# Tuning a nanobody against a phage connector protein

The target was the phage gp6-like head-tail connector protein.

Target sequence: MSVIDLATAKALLDVTHGFDDVKLQVLLDGAEAEAASYMNRPDLRGPWHAEGDSNSPPSSESAVPADVVLGVMLLMQAVYQAPPDDVPKLRAAAEVKLSPRRLGMGV

Starting nanobody: EVQLVESGGGLVQPGRSLTLSCAASGFTDSRILYGWYRQAPGKQRELVAAIYLGNTKYADSVKGRFTISRDNAKNSIYLQMNSLRPEDTALYYCAAQNLTLLKDYWGQGTQVTVSS

Folding the sequences together gives this model.
Amino acid sequence: MSVIDLATAKALLDVTHGFDDVKLQVLLDGAEAEAASYMNRPDLRGPWHAEGDSNSPPSSESAVPADVVLGVMLLMQAVYQAPPDDVPKLRAAAEVKLSPRRLGMGV
Amino acid sequence: EVQLVESGGGLVQPGRSLTLSCAASGFTDSRILYGWYRQAPGKQRELVAAIYLGNTKYADSVKGRFTISRDNAKNSIYLQMNSLRPEDTALYYCAAQNLTLLKDYWGQGTQVTVSS
């Protein structure tokens, strides 16, 4: 089950109809899994540091950071709406957004 | 030269089970969304089950009764249909969507009829 709700994802993709909801949900689950894997995390449920403060203790009560949400949505856009020529740029942009949240880079 | 070939349809009584199979060949990309669609006479085609990167989703009308799976070694996609009802009667299509190329591929369909 995704941590980003489908209604939010559809709003960011400007999807106003409901007839693709099964497809969009499975694509969102895939995009979250790819983002989590990139960050060396099992999922997107946390715990998370407060935004902009990687020195603070992580908290499971913190919301999914905005940069993680944007990274997932760039991956989602790459598979749902983008022209094929734009896919590499969107995936690279997603990595830029996700990179500050990666775990295990120093060990 | 991408091909999708469905099999396993037939006539069954309500409450029984069927397994549909889809042999998928010619794909070289890992970002393929596989799905089972169905279309009853006079109705719109409906996505009933999808699998993408190991994640599965189902239409509400089949949730808990149908299961999609993929066998990577056999390049095959399956739909296990349990507790079949007359309203499940439809032509079932295997579909594959290459999400890198944004191309869709369809099989010819296999008929499932649920009747006494």

Every structure and effect reported here came from a computed prediction, not a measurement.

## 1. L53N

With L53N, the binder was predicted to engage the target far more weakly. L53, in CDR2, had rested against target G30 and E34, and with asparagine there was no reliable binding pose. A polar amide probably made a poor replacement for leucine's nonpolar surface.

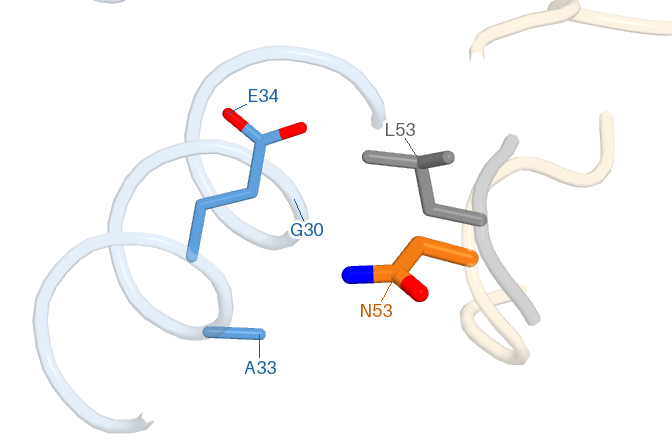
L53N beside target G30, A33 and E34, with the old side chain gray, the new one orange and target residues blue. Dashes in these pictures mark polar contacts in a single prediction; the text counts only contacts that most of the models share.

## 2. R31G

R31G brought a large loss in predicted affinity. R31, in CDR1, had sat near the positively charged target R91, so removing it might have eased repulsion. Instead, the complex became uncertain, which the starting contacts did not explain.

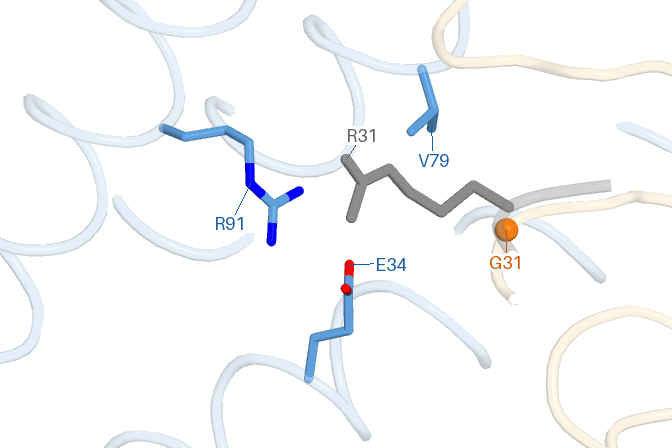
R31G with target E34, V79 and R91.

## 3. L33Y+Y52T+L53K+L101Y

L33Y+Y52T+L53K+L101Y seemed to hurt modelled binding badly. Binder L33, Y52 and L53 had covered a helical stretch from target K23 to E34, while binder L101 grazed target P84. No convincing pose remained, perhaps because so much of the helix-facing surface changed shape at once.

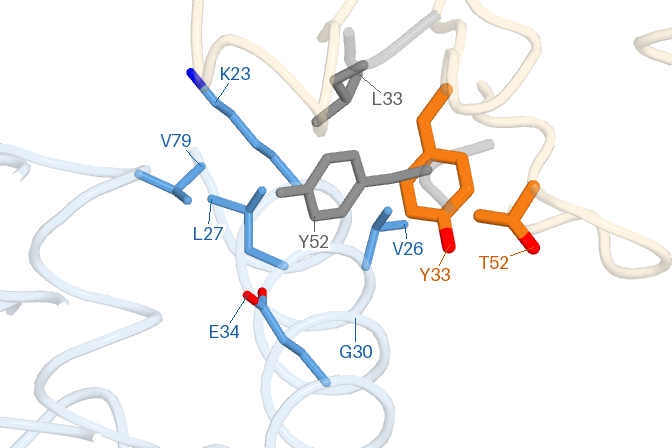
L33Y and Y52T with target K23, V26, L27 and G30.

## 4. R31E+L33F+N55Y+L99H

Predicted affinity went down with R31E+L33F+N55Y+L99H. Binder F33 and H99 kept their predecessors' contacts, and Y55 reached beyond target D29 to G30 and A33. Binder E31, however, traded one like-charge neighbor, target R91, for another, E34. That repulsion may have outweighed the added packing, although no substitution was isolated.

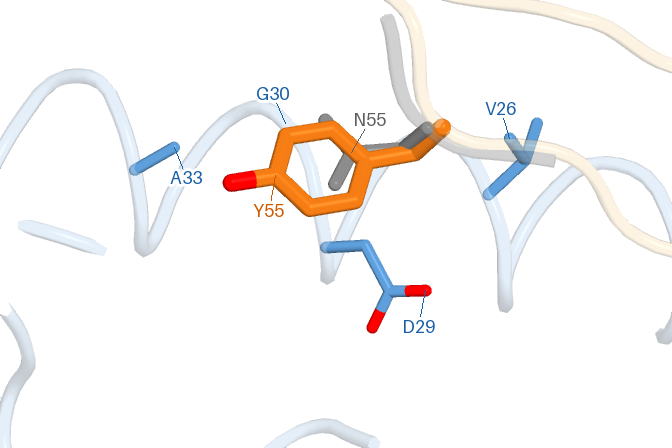
N55Y with target V26, D29, G30 and A33.

## 5. R31N+L53R+T100L+L102P

R31N+L53R+T100L+L102P was predicted to strongly disfavor complex formation. Besides changing positions 31 and 53, it altered CDR3, where L102 had leaned on target P84 and T100 had brushed it. The binder could not be placed reliably. Proline may have distorted the loop, but losing R31 or L53 could have been enough.

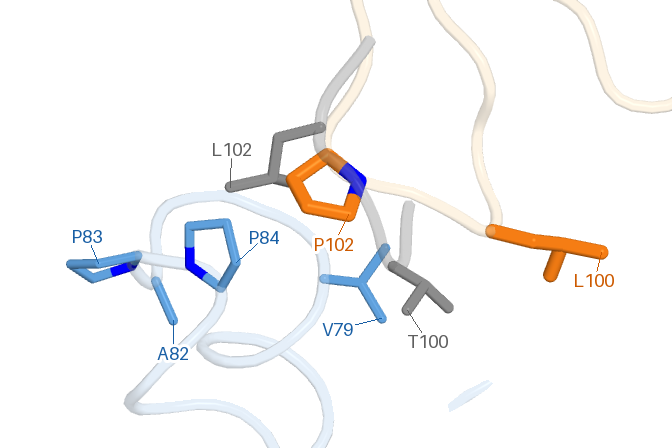
L102P and T100L with target V79, A82, P83 and P84.

## 6. L33I+Y52F+N55Y+L102R

When the binder took on L33I+Y52F+N55Y+L102R, its expected engagement was severely impaired. Binder L33, Y52 and N55 had lined the target helix between K23 and G30, and binder L102 had met target P84. With no dependable pose to inspect, the damage could not be traced to any one substitution.

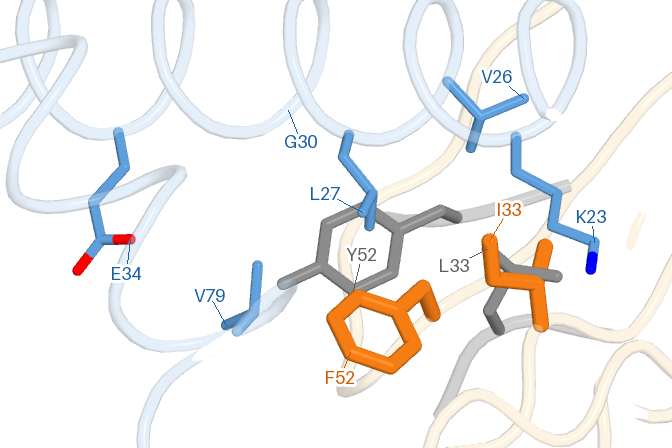
Y52F and L33I with target K23, V26, L27 and G30.

## 7. R31D

R31D gave a steep loss in predicted affinity and left the pose unresolved. An acid might have complemented target R91, but the acidic target E34 also lay nearby. Since glycine had fared as badly, the simplest inference was that arginine itself contributed something useful.

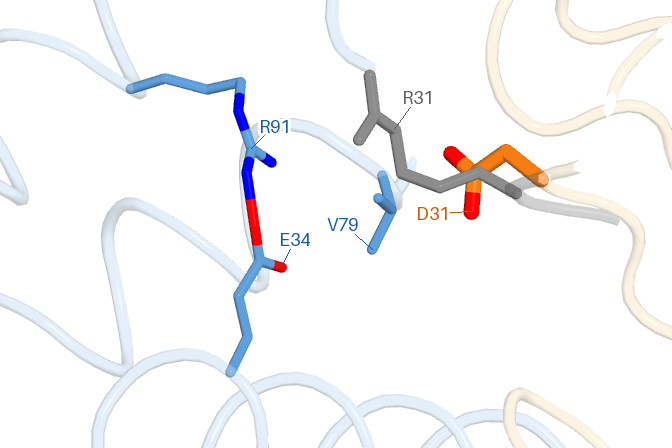
R31D with target E34, V79 and R91.

## 8. R31N+L53R+K57N+T100L

R31N+L53R+K57N+T100L appeared to weaken computed binding. K57, in CDR2, had formed a salt bridge with target D29 and lain against Q25 and V26. Asparagine removed the charge that bridge needed, but binder R31 and L53 were also gone, and no trustworthy pose emerged to separate the effects.

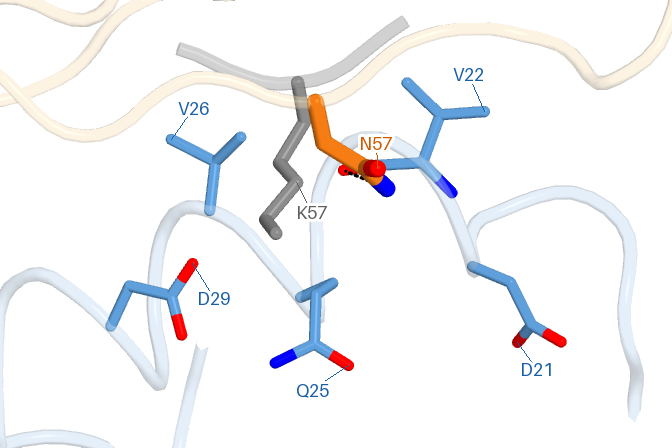
K57N with target V22, Q25, V26 and D29.

## 9. N55F

Predicted affinity went up with N55F. In CDR2, N55 had touched only target D29, whereas phenylalanine spread across D29, G30 and A33. Glycine and alanine leave a shallow patch on a helix, which plausibly suited a flat ring. Binder L99 also gained contact with target L27, and binder L102 with target V79. This variant replaced the starting design as the template.

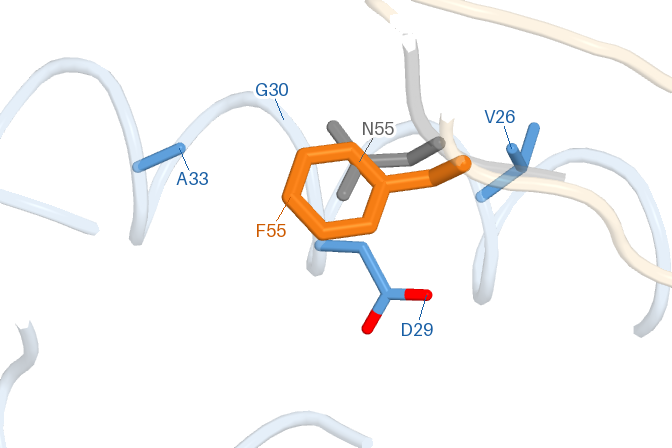
N55F with target V26, D29, G30 and A33.

## 10. T100L

T100L disfavored complex formation in the prediction. T100, in CDR3, had only skimmed target V87, and leucine found no consistent partner. The newly gained contacts of binder L99 and L102 disappeared, suggesting that the substitution shifted its neighbors in the loop.

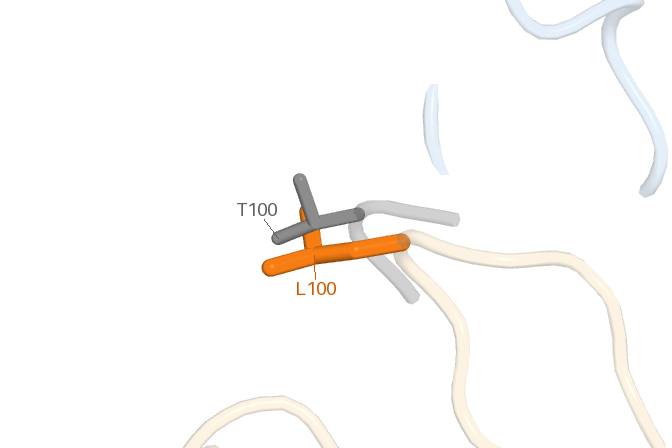
T100L, with no target residue near enough to draw.

## 11. L102R

With L102R, the binder was expected to engage the target more strongly. In CDR3, L102 had made nonpolar contacts with target V79, P84 and V87. Arginine instead hydrogen-bonded to the backbone of target A78, V79, Y80 and A82, while lying against Y80, Q81 and P84. A helix ends here, and its exposed carbonyl oxygens probably suited a positive hydrogen-bond donor. The template now carried N55F+L102R.

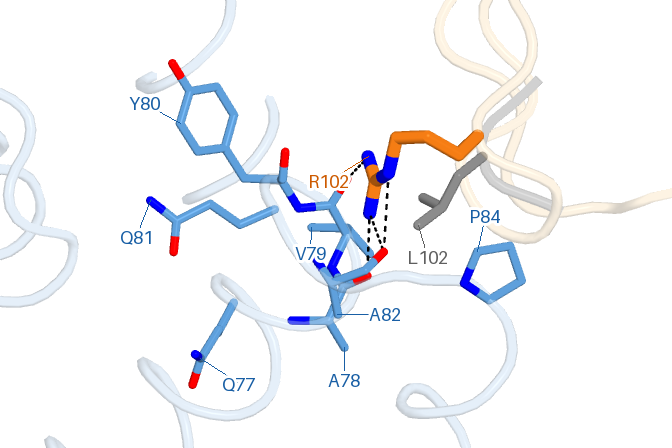
L102R with target A78, V79, Y80, Q81, A82 and P84.

## 12. L53R+K57N+T100L+R102K

L53R+K57N+T100L+R102K left predicted affinity about level. Binder K102 kept the backbone bonds to target A78, V79 and A82, consistent with that site welcoming a positive donor. Binder N57 exchanged the salt bridge to target D29 for a backbone bond to V22, and binder A50 gained contact with target V26. The new R53 and L100 hardly reached the target. Gains and losses may have cancelled, and the template stayed unchanged.

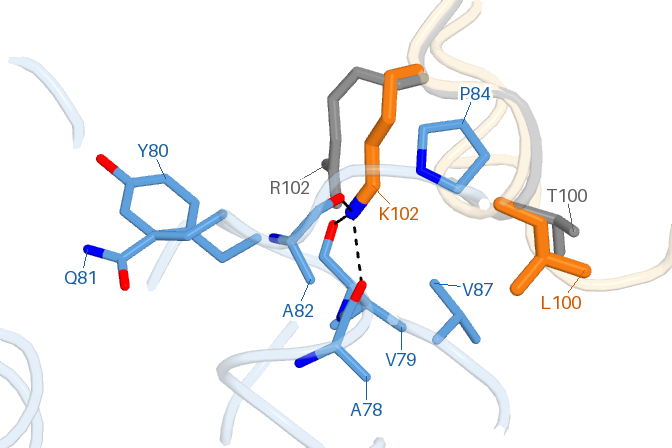
R102K and T100L with target A78, V79, A82, P84 and V87.

## 13. T56F

T56F seemed to hurt predicted binding. Both threonine and phenylalanine at this CDR2 position merely grazed target V26, so the ring added little. Binder L33 gained contact with the same residue, and the contacts left the decline unexplained.

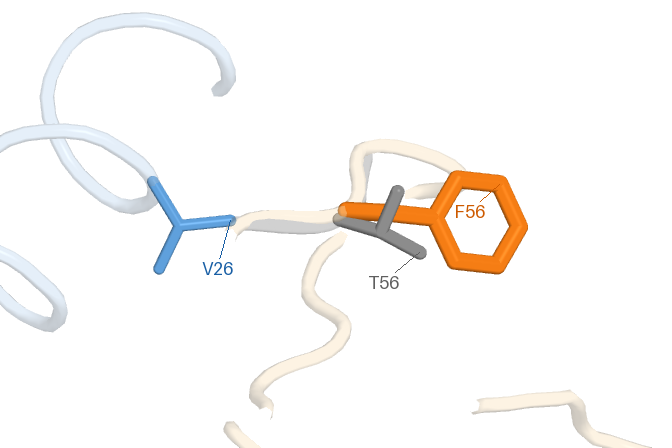
T56F with target V26.

## 14. K57L+Y58L+Q97E+R102I

Computed affinity fell sharply with K57L+Y58L+Q97E+R102I, and no pose was convincing. Binder Y58 had brushed target V22, and binder Q97 had hydrogen-bonded to target K23. The likelier costs lay at positions 57 and 102, where nonpolar side chains could reproduce neither the bridge to target D29 nor the bonds to the helix end.

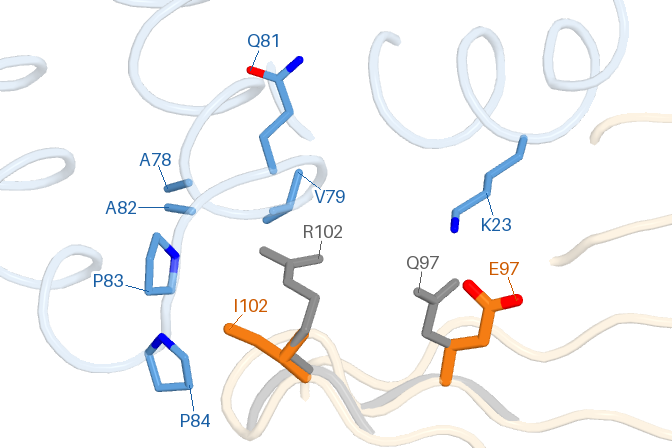
R102I and Q97E, laid onto the template's pose, with target K23, A78, V79, A82 and P84.

## 15. L33I

L33I was predicted to make complex formation less favorable. In the template, this CDR1 leucine rested on target K23, and isoleucine reached V26 and L27 as well. However, binder L53 lost target G30 and E34, and binder R102 lost its bond to target Y80. Branching closer to the backbone may have nudged the binder, improving local contact at a cost elsewhere.

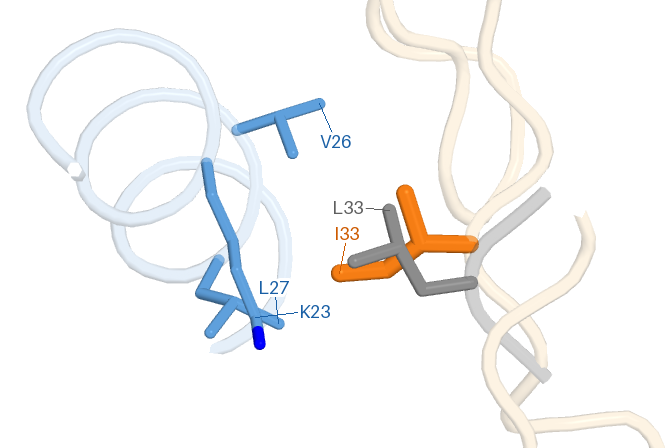
L33I with target K23, V26 and L27.

## 16. L33I+K57N+Q97D+L99R

Taking on L33I+K57N+Q97D+L99R enhanced the binder's predicted engagement. In CDR3, D97 turned a hydrogen bond with target K23 into a salt bridge, and framework Y37 gained a hydrogen bond to the same lysine. Binder R99 kept leucine's contact with target V79 and added backbone bonds to V79 and Y80.

Binder N57 gave up the bridge to target D29 but bonded to the V22 backbone, while binder I33 touched target K23 and L27. The losses seen with L33I alone recurred, so the other substitutions probably compensated, though their shares were unknown. All four entered the template.

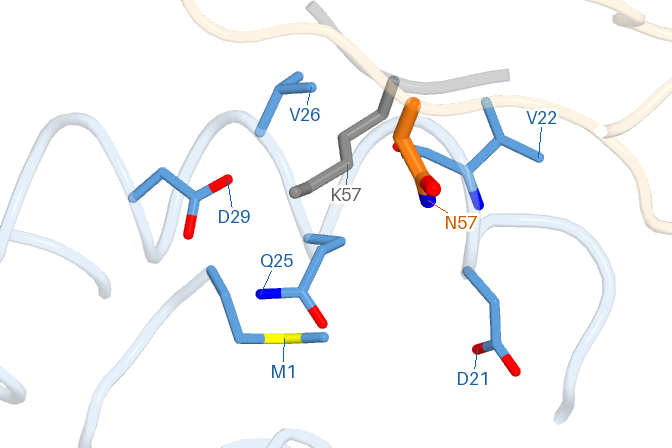
K57N with target V22, Q25, V26 and D29.

## 17. Y52N

Y52N produced a large predicted affinity loss. The CDR2 tyrosine had covered target V26, L27 and G30. Asparagine reached only V26, despite adding a hydrogen bond to its backbone. A salt bridge that binder R31 made with target E34 in this template also vanished. The new bond apparently could not replace the ring's broad coverage.

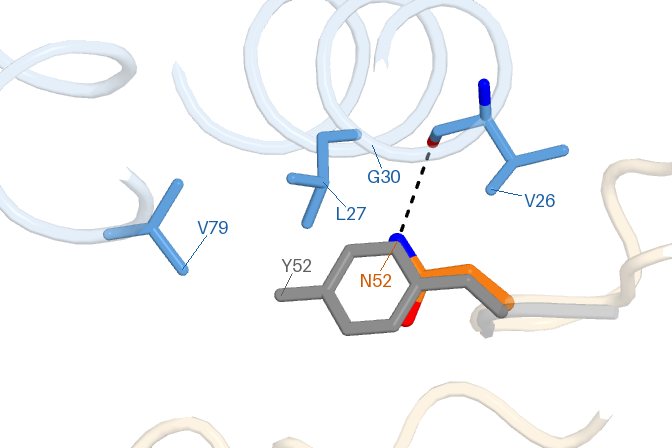
Y52N with target V26, L27, G30 and V79.

## 18. R31H+T56I+A59W+R99I

R31H+T56I+A59W+R99I appeared to damage modelled binding heavily. Binder H31 lost the salt bridge to target E34, and binder I99 still touched target V79 but made no backbone bonds. Binder Y37 and N57 also lost their hydrogen bonds. I56 remained peripheral, and new packing of binder W59 on target V22 and binder A50 on target V26 seemingly could not offset the missing polar contacts.

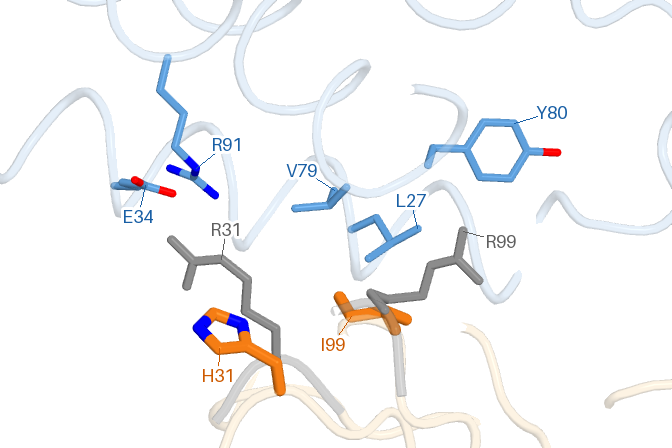
R99I and R31H with target E34, V79, Y80 and R91.

## The best design

Variant 16 was the best overall, with far better predicted binding than the starting nanobody. It carried L33I+N55F+K57N+Q97D+L99R+L102R.

Final sequence: EVQLVESGGGLVQPGRSLTLSCAASGFTDSRIIYGWYRQAPGKQRELVAAIYLGFTNYADSVKGRFTISRDNAKNSIYLQMNSLRPEDTALYYCAADNRTLRKDYWGQGTQVTVSS

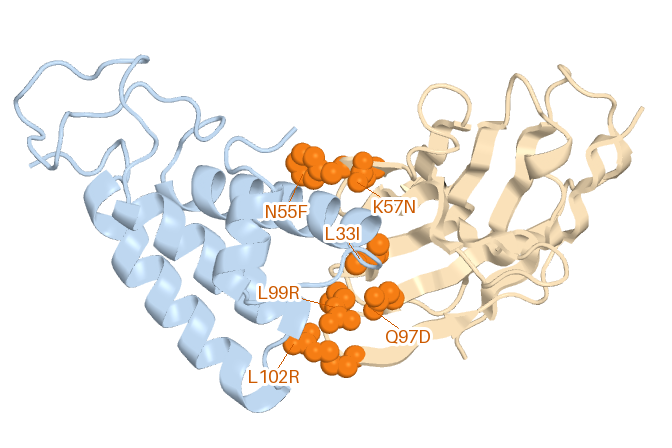
The final complex, with the target pale blue, the binder pale orange and side chains that differ from the start as orange spheres.

## What this target wants

Along the target helix from V26 to A33, the predictions favored aromatic side chains at binder positions 52 and 55. At the helix end around target A78 to A82, they favored long, positive hydrogen-bond donors: arginine at binder 102, with lysine tolerated in one combination, and probably arginine at 99. N55F and L102R had the clearest support, since each helped as a single substitution.

The best model also paired target K23 with binder D97 and Y37, target V22 with binder N57, and target E34 with binder R31. Binder I33 and framework L47 supplied nonpolar packing around target K23. Of these, I33, N57 and D97 were favored only as part of a group.

The predictions argued against replacing binder R31, putting a small polar residue at 52 or 53, or adding hydrophobic bulk at the peripheral positions 56 and 100. Combinations that swapped R99 or R102 for a nonpolar side chain also fared poorly.